Student: The target is the T6SS transcription factor RovC-like DNA binding domain-containing protein from Alphaproteobacteria.

Target sequence: MEDGHMAKLDPEIADEVSWADEITSYDEDHFITYLRLLDAEAEGADWREVARIVLHRDSDAEPDRARRCWEAHMKRARWMTEHGYRHLLNAARDD

Starting minibinder: SREGIAKLKEAVAPYLEIQLEETTEALEKGEGESPETNIEKIISILIMLEELKGNTWEVARRLNQ

Structure prediction before any mutation:
């Protein structure tokens, strides 16, 4: 177990997401965040509401910051559904 | 896609179950972090496992009302 990096129910949200082609420590803390974003997108939710509720960014007061935060996390969440989930499954099997 | 979401939920659930087992063992052995911190982690993991069974956005939105 790495130092404090495990899935969190209400993790702190960064404005940007550092990109890697493997699961990062940030990703490990934010699996629930990504799932909330993806479920919201599938429901057709307004990104402004999603940013407020899921990312804790005031999309009315700081729309550019909220939009960039939402876009960064959505991009990472989509990567999770396309590639990242396999890394989780493989990590459980690797010796 | 909804298929992709389901695959991610399926991959995350075992990851959470492993973390639950490890944290429970640490609590039982008095290892790692304080008992209070380990208990909080266990509760958080159980809540997340329950959320994975349904629509995680719908739960988040309702709690924010």
């Amino acid at each position: 177990m790495e130092d404090g990096h495990m899935a969190k129910l209400d993790p702190e949200i960064a404005d940007e997401v550092s990109w890697a082609d493997e699961i990062t420590s940030y990703d490990e803390d934010h699996f629930i965040t990504y799932l909330r974003l993806l479920d919201a997108e599938a429901e057709g939710a307004d990104w402004r509401e999603v940013a407020r509720i899921v990312l804790h960014r005031d999309s009315d007061a700081e729309p550019d910051r909220a939009r960039r935060c939402w876009e960064a996390h959505m991009k990472r969440a989509r990567w999770m559904t396309e590639h990242g989930y396999r890394h989780l499954l493989n990590a459980a099997r690797d010796d | 896609s909804r298929e992709g979401i389901a695959k991610l939920k399926e991959a995350v659930a075992p990851y959470l179950e492993i973390q639950l087992e490890e944290t429970t063992e640490a609590l039982e052995k008095g290892e790692g972090e304080s008992p209070e911190t380990n208990i909080e982690k266990i509760i958080s993991i159980l809540i997340m496992l329950e959320e994975l069974k349904g629509n995680t956005w719908e739960v988040a939105r309702r709690l924010n009302q």

Tutor: Every structure and outcome here is a computed prediction, with no experimental confirmation.

Student: What do the binder mutations Thr24Ile and Trp57Phe do?

Tutor: They are predicted to be tolerated, with no gain, so the starting design remains the running best. Position 24, in helix 1, makes no lasting target contact either way. In helix 3, Trp57 covers the target's Asp39, Ala40, Glu43, Ala45, Glu49, Val50, Ile53 and Val54. Phenylalanine keeps all but Glu49, suggesting that a smaller aromatic ring can serve.

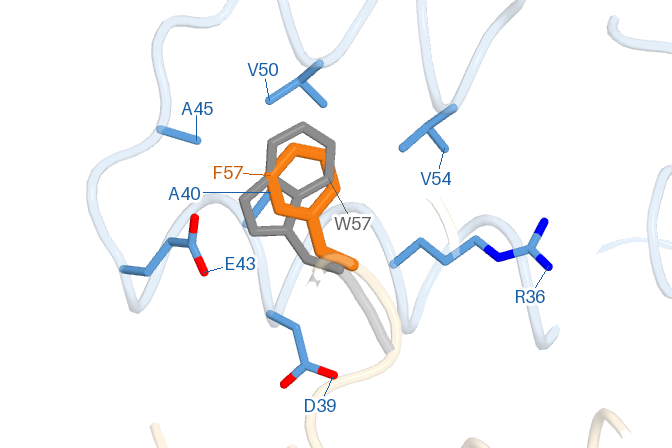
Trp57Phe near target Ala40, Val50 and Val54, with the old side chain gray, the new one orange and target residues blue. Dashes in these pictures mark polar contacts in a single prediction; the text goes by what most predictions agree on, which may be fewer bonds.

Student: What about Gln19Ser with Asn64Val?

Tutor: Predicted binding is essentially unchanged, and neither is kept. Shortening Gln19 in helix 1 nearly removes its contact with target Met6, while valine in helix 3 rests on target Ile53 as Asn64 does. Neither amide seems essential.

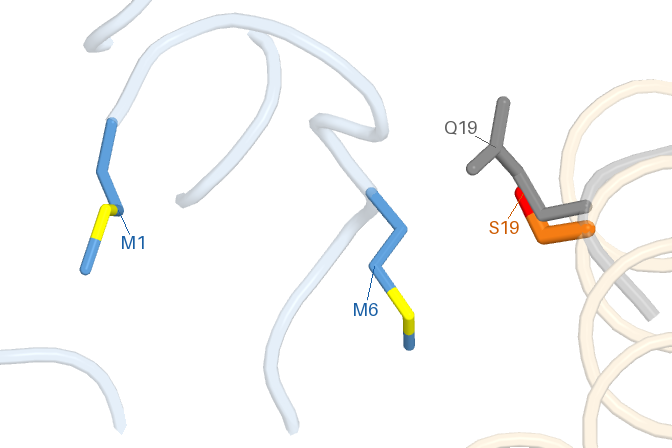
Gln19Ser with target Met1 and Met6.

Student: And Gln19Ala with Thr56Glu?

Tutor: This candidate is predicted to bind more weakly. Ala19 hardly reaches target Met6. In helix 3, Thr56 hydrogen bonds to target Asp39 and the backbone of Leu35 and Arg36. Glutamate keeps the packing and a backbone bond to Asp39, but loses the hydroxyl's bonds and brings acid near acid, a plausible cost.

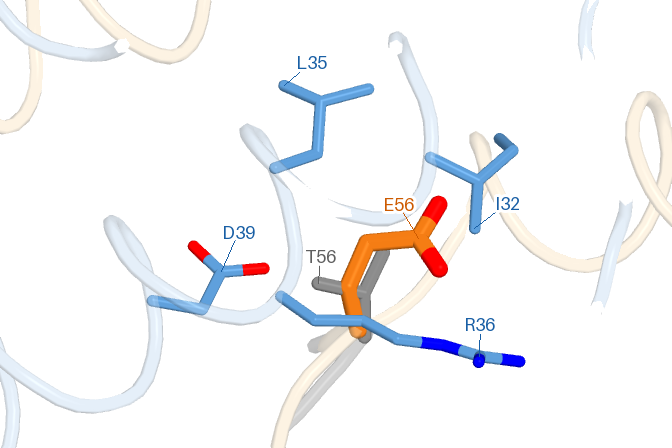
Thr56Glu with target Leu35, Arg36 and Asp39.

Student: How do Ala11Glu, Tyr15Phe and Glu22Lys fare in helix 1?

Tutor: Together they are computed to be neutral, and are not retained. Glu11 keeps alanine's contacts with target Tyr85 and Leu88 but loses Leu89. Phe15 stays on target Phe31, exchanging Leu88 for Glu28. Position 22 only grazes the target with either charge.

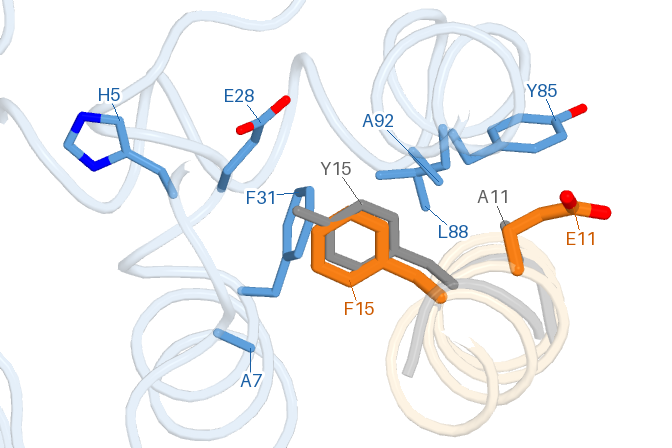
Tyr15Phe and Ala11Glu with target Glu28, Phe31, Tyr85 and Leu88.

Student: What happens with Gly4Asn, Ile47Met and Thr56Val?

Tutor: They are predicted to destabilize the complex. Asn4 in helix 1 gains contact with target Thr81, and Met47 in helix 2 meets target Leu9 as isoleucine does. Valine mimics threonine's shape without its hydroxyl, so the lost hydrogen bonds at position 56 are the likeliest explanation.

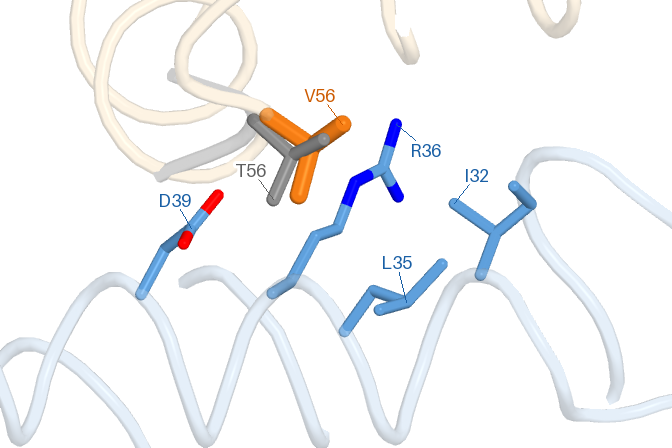
Thr56Val with target Leu35, Arg36 and Asp39.

Student: And Ile47Glu, Thr56Ile and Asn64Tyr?

Tutor: The set is computed to be unfavorable. Glu47 still touches target Leu9, Ile56 additionally reaches target Ile32, and Tyr64 adds target Arg52. That extra packing apparently fails to offset the missing threonine hydroxyl, though placing a charge against Leu9 may also hurt.

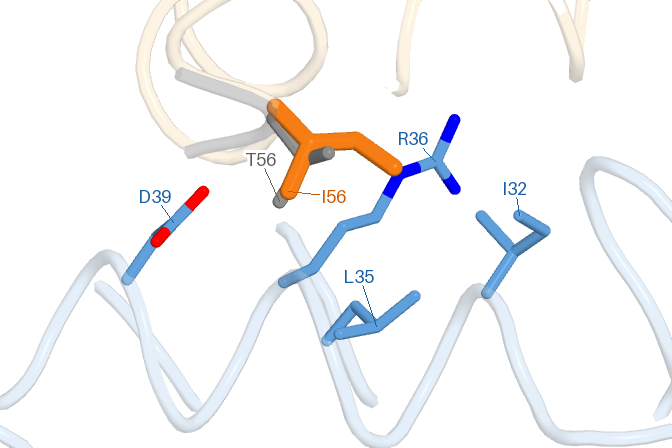
Thr56Ile with target Ile32, Leu35, Arg36 and Asp39.

Student: What do Leu8Arg and Lys41Gly do?

Tutor: Much weaker binding is predicted. Leu8, in helix 1, nestles among target Leu35, Met80, Thr81 and Tyr85. Arginine hydrogen bonds to Thr81 but leaves Leu35 and Met80, and its charge probably suits this greasy pocket poorly. Gly41 gives up lysine's contact with target Met6 and could also loosen helix 2.

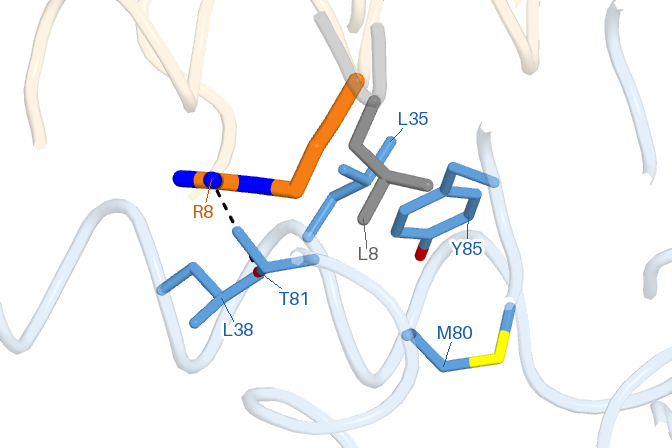
Leu8Arg with target Leu35, Met80, Thr81 and Tyr85.

Student: How about Lys9Leu and Val12Ser?

Tutor: This pair is predicted to be severely damaging. Both sit in helix 1. Leu9 keeps lysine's packing on target Leu35 but cannot form its salt bridge with Asp39. Ser12 still touches target Phe31, offering the ring a small polar group in place of valine's hydrocarbon. Either change could be responsible.

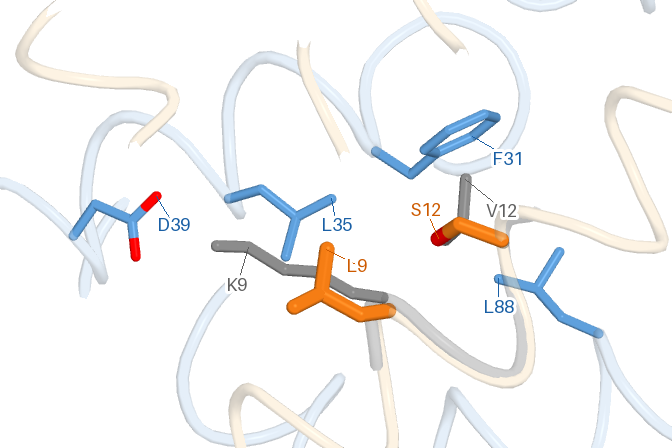
Val12Ser and Lys9Leu with target Phe31, Leu35 and Asp39.

Student: What if Thr56Glu comes with Trp57Leu?

Tutor: The pair is predicted to be tolerated, without displacing the running best. Glu56 sits near like-charged target Asp39, and Leu57 loses tryptophan's whole patch. However, the binder shifts, and its Tyr15 gains a hydrogen bond to target Glu28 and packing on Ala91. The new pose may compensate, though the contacts do not fully explain the result.

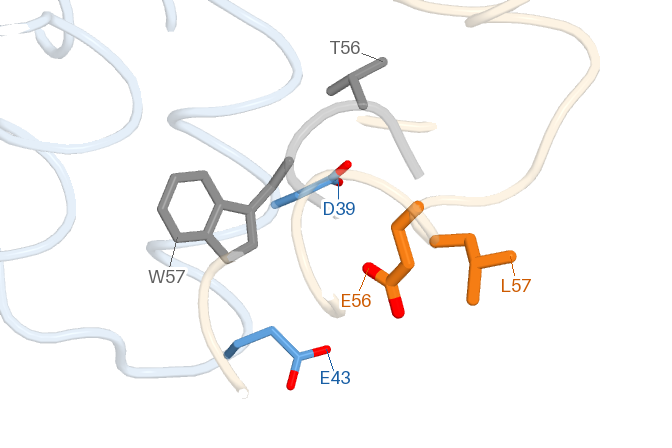
Trp57Leu and Thr56Glu with target Asp39 and Glu43, the old binder overlaid on the new pose.

Student: And Ile5Met, Thr56Tyr and Trp57Leu?

Tutor: Here the computed effect is unfavorable. Met5 in helix 1 preserves isoleucine's contacts with target Leu38 and Asp39. Tyr56 loses threonine's hydrogen bonds and touches only target Arg36, while Leu57 reaches only Ala40 and Ile53. Helix 3 seems to lose much of its grip.

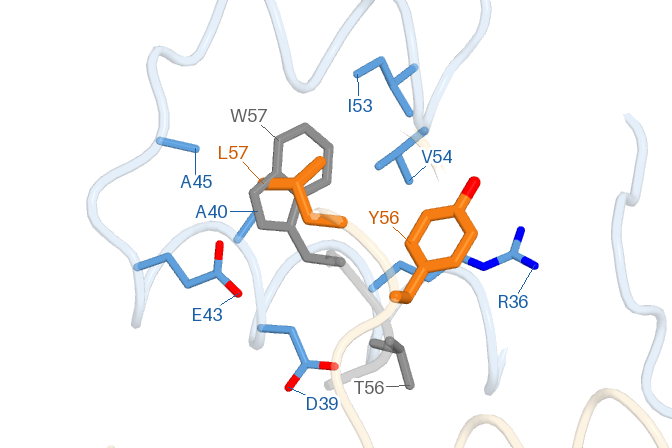
Trp57Leu and Thr56Tyr with target Arg36, Asp39, Ala40 and Ile53.

Student: What about Met48Leu and Leu52Phe in helix 2?

Tutor: Little changes in predicted binding, so both are set aside. Leu48 keeps methionine's contacts with target Leu9 and Ile32 but drops Ala7 and Lys8. Phe52 leans on target Leu35, which leucine only brushes. Loss and gain may balance.

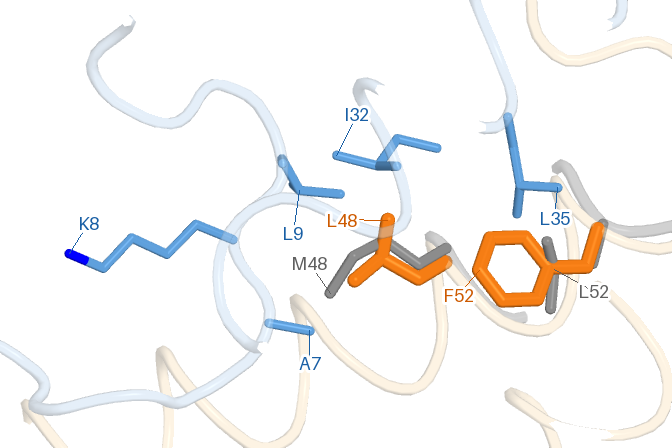
Met48Leu and Leu52Phe with target Ala7, Lys8, Leu9, Ile32 and Leu35.

Student: How do Tyr15Met, Asn55Gln and Trp57Val fare?

Tutor: They are predicted to be damaging. Met15 retains target Phe31 and Leu88. In the loop before helix 3, Gln55 loses asparagine's hydrogen bond to target Glu43 and most of its contact with Asp39. Val57 has no stable contact, probably being too short to span tryptophan's patch.

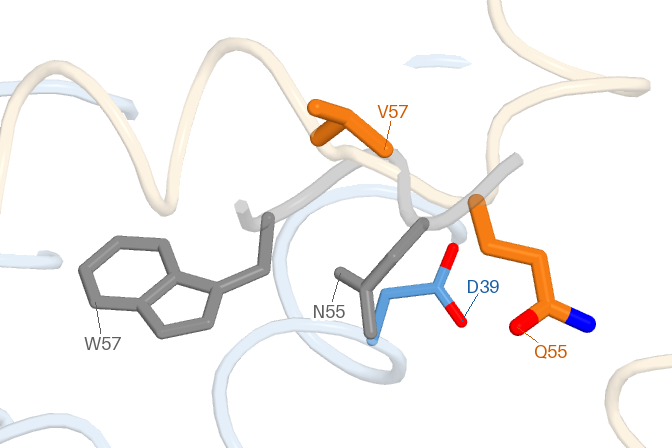
Trp57Val and Asn55Gln with target Asp39, the old binder overlaid on the new pose.

Student: And Tyr15Phe with Thr37Ala?

Tutor: This candidate is predicted to bind more tightly and becomes the running best. Phe15 keeps target Phe31 and Leu88 and adds Ala7 and Glu28; without a hydroxyl, the ring may settle better on this largely nonpolar surface. Position 37 in helix 2 stays clear of the target, but an indirect contribution remains possible, especially as Tyr15Phe brings no gain in its earlier combination.

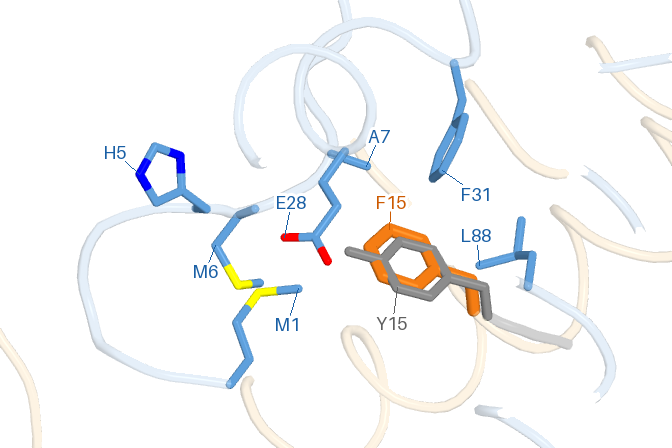
Tyr15Phe with target Ala7, Glu28, Phe31 and Leu88.

Student: What do Ile5Phe and Phe15Tyr do to that design?

Tutor: The prediction is a destabilized complex. Phe5 adds target Leu35 to isoleucine's contacts, but binder Lys9 loses Leu35, perhaps through crowding. Tyr15 hydrogen bonds to the backbone of target His5 and keeps Phe31 while losing Ala7, Glu28 and Leu88. This fits a preference for phenylalanine at 15, without isolating it.

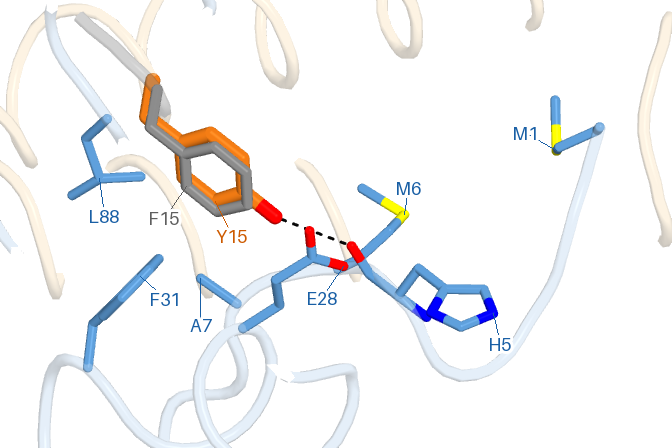
Phe15Tyr with target His5, Glu28, Phe31 and Leu88.

Student: How about Ile47Ala and Met48Gln?

Tutor: They are predicted to be advantageous, and both join the running best. Ala47 lets go of target Leu9, and Gln48 keeps only Ile32 from methionine's contacts, while binder Leu52 gains Ile32. Less bulk might let helix 2 settle differently, but the contacts offer no clear explanation.

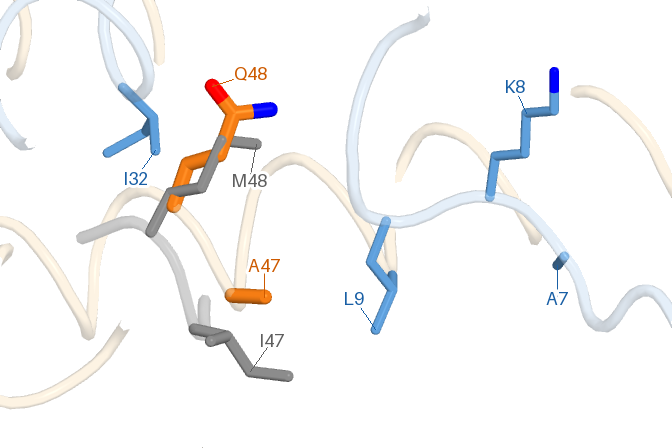
Met48Gln and Ile47Ala with target Ala7, Lys8, Leu9 and Ile32.

Student: What happens with Glu22Lys, Glu58Arg and Leu63Arg?

Tutor: Weaker binding is predicted. Position 22 stays off the target. In helix 3, Arg58 turns a like-charge encounter with target Glu43 into a salt bridge, and Arg63 loses leucine's faint contact with target Arg36. Meanwhile, binder Thr56 loses packing on target Leu35, and Trp57 on Glu43, which may outweigh the better charge pairing.

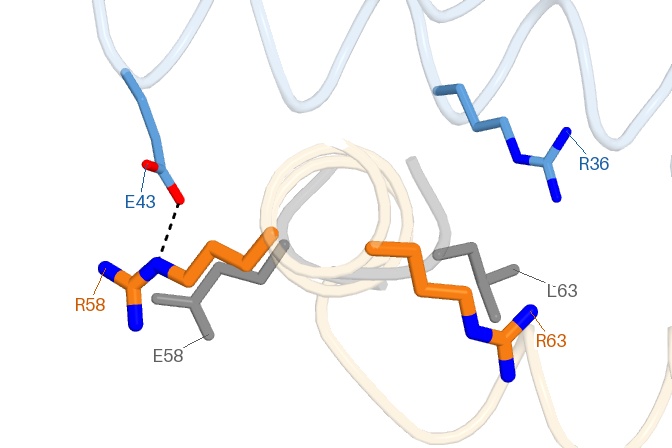
Glu58Arg and Leu63Arg with target Arg36 and Glu43.

Student: And Leu8Gln with Leu52Arg?

Tutor: These are computed to be unfavorable. Gln8 keeps target Leu35 and Met80 and hydrogen bonds to Thr81, but loses Tyr85. Arg52 gives up leucine's contact with target Ile32. As with Arg8, polar bonds seem a poor trade for nonpolar packing, though position 52 may share the blame.

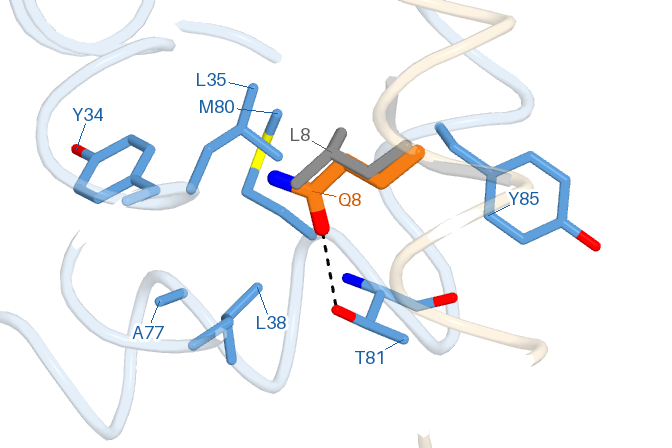
Leu8Gln with target Leu35, Met80, Thr81 and Tyr85.

Student: What do Ala11Met and Ile18Tyr do in helix 1?

Tutor: They are predicted to destabilize the complex sharply. Met11 keeps target Tyr85 and Leu89 but loses Leu88, and Tyr18 loses isoleucine's contact with target Ala92. The larger side chains may disturb how the helix lies, although long glutamate is tolerated at 11 in an earlier candidate, so size there is not enough to explain it.

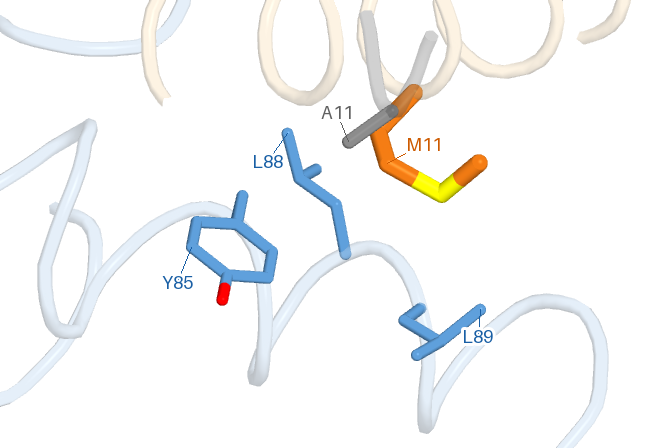
Ala11Met with target Tyr85, Leu88 and Leu89.

Student: How do Ala11Glu, Pro14Lys and Lys41Glu fare?

Tutor: The combination is predicted to stabilize the complex and is kept. Glu11 retains only target Tyr85, while Lys14 picks up Leu89, where proline has no lasting contact. Position 41 is off the target both before and after. Binder Val12 gains target Leu35, and Phe15 gains Ala91 and Ala92. Removing proline may regularize helix 1, but no mutation can be credited alone.

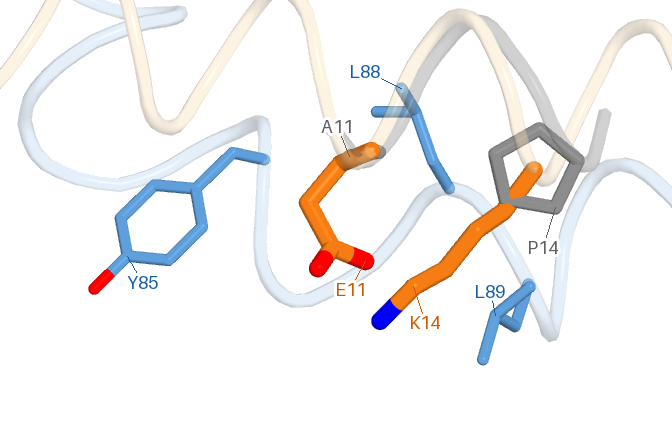
Ala11Glu and Pro14Lys with target Tyr85, Leu88 and Leu89.

Student: Which design is best overall?

Tutor: That last candidate, which is predicted to bind far more tightly than the start and has a confidently modelled interface. It carries Ala11Glu, Pro14Lys, Tyr15Phe, Thr37Ala, Lys41Glu, Ile47Ala and Met48Gln.

Final sequence: SREGIAKLKEEVAKFLEIQLEETTEALEKGEGESPEANIEEIISILAQLEELKGNTWEVARRLNQ

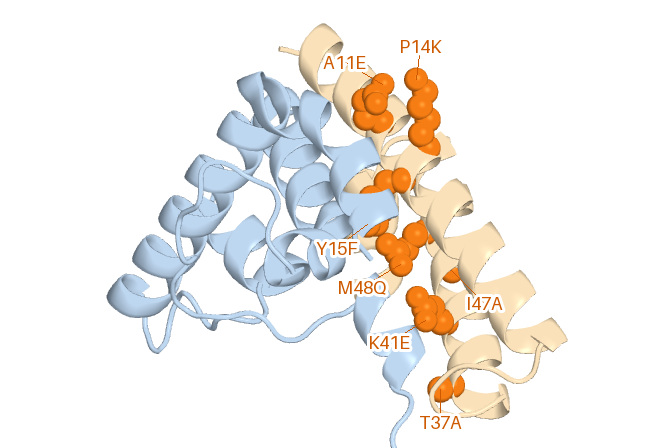
The final complex, target pale blue and binder pale orange, with side chains that differ from the start as orange spheres.

Student: What does this target want from a binder?

Tutor: The predictions favor a nonpolar face on helix 1: Leu8 among target Leu35, Met80 and Tyr85, Val12 and Phe15 against Phe31 and Leu88, and Ile18 on Ala92. Alongside, binder Lys9 supplies a positive partner for target Asp39, and lysine replaces proline at 14.

Around helix 3, they favor Asn55 bonding to target Glu43, Thr56's small hydroxyl bonding to Asp39 and the nearby backbone, and an aromatic ring at 57 over Ala40, Val50, Ile53 and Val54. Helix 2 is more permissive, accepting alanine at 47 and glutamine at 48.

Since the mutations come in groups, the warnings are inferences: avoid polar residues at 8 and 12, losing the charge at 9, and enlarging 11 and 18 together. Replacing Thr56 or removing the ring at 57 is disfavored except where the pose shifts. An added salt bridge or hydrogen bond is no assurance of tighter predicted binding when existing packing is lost.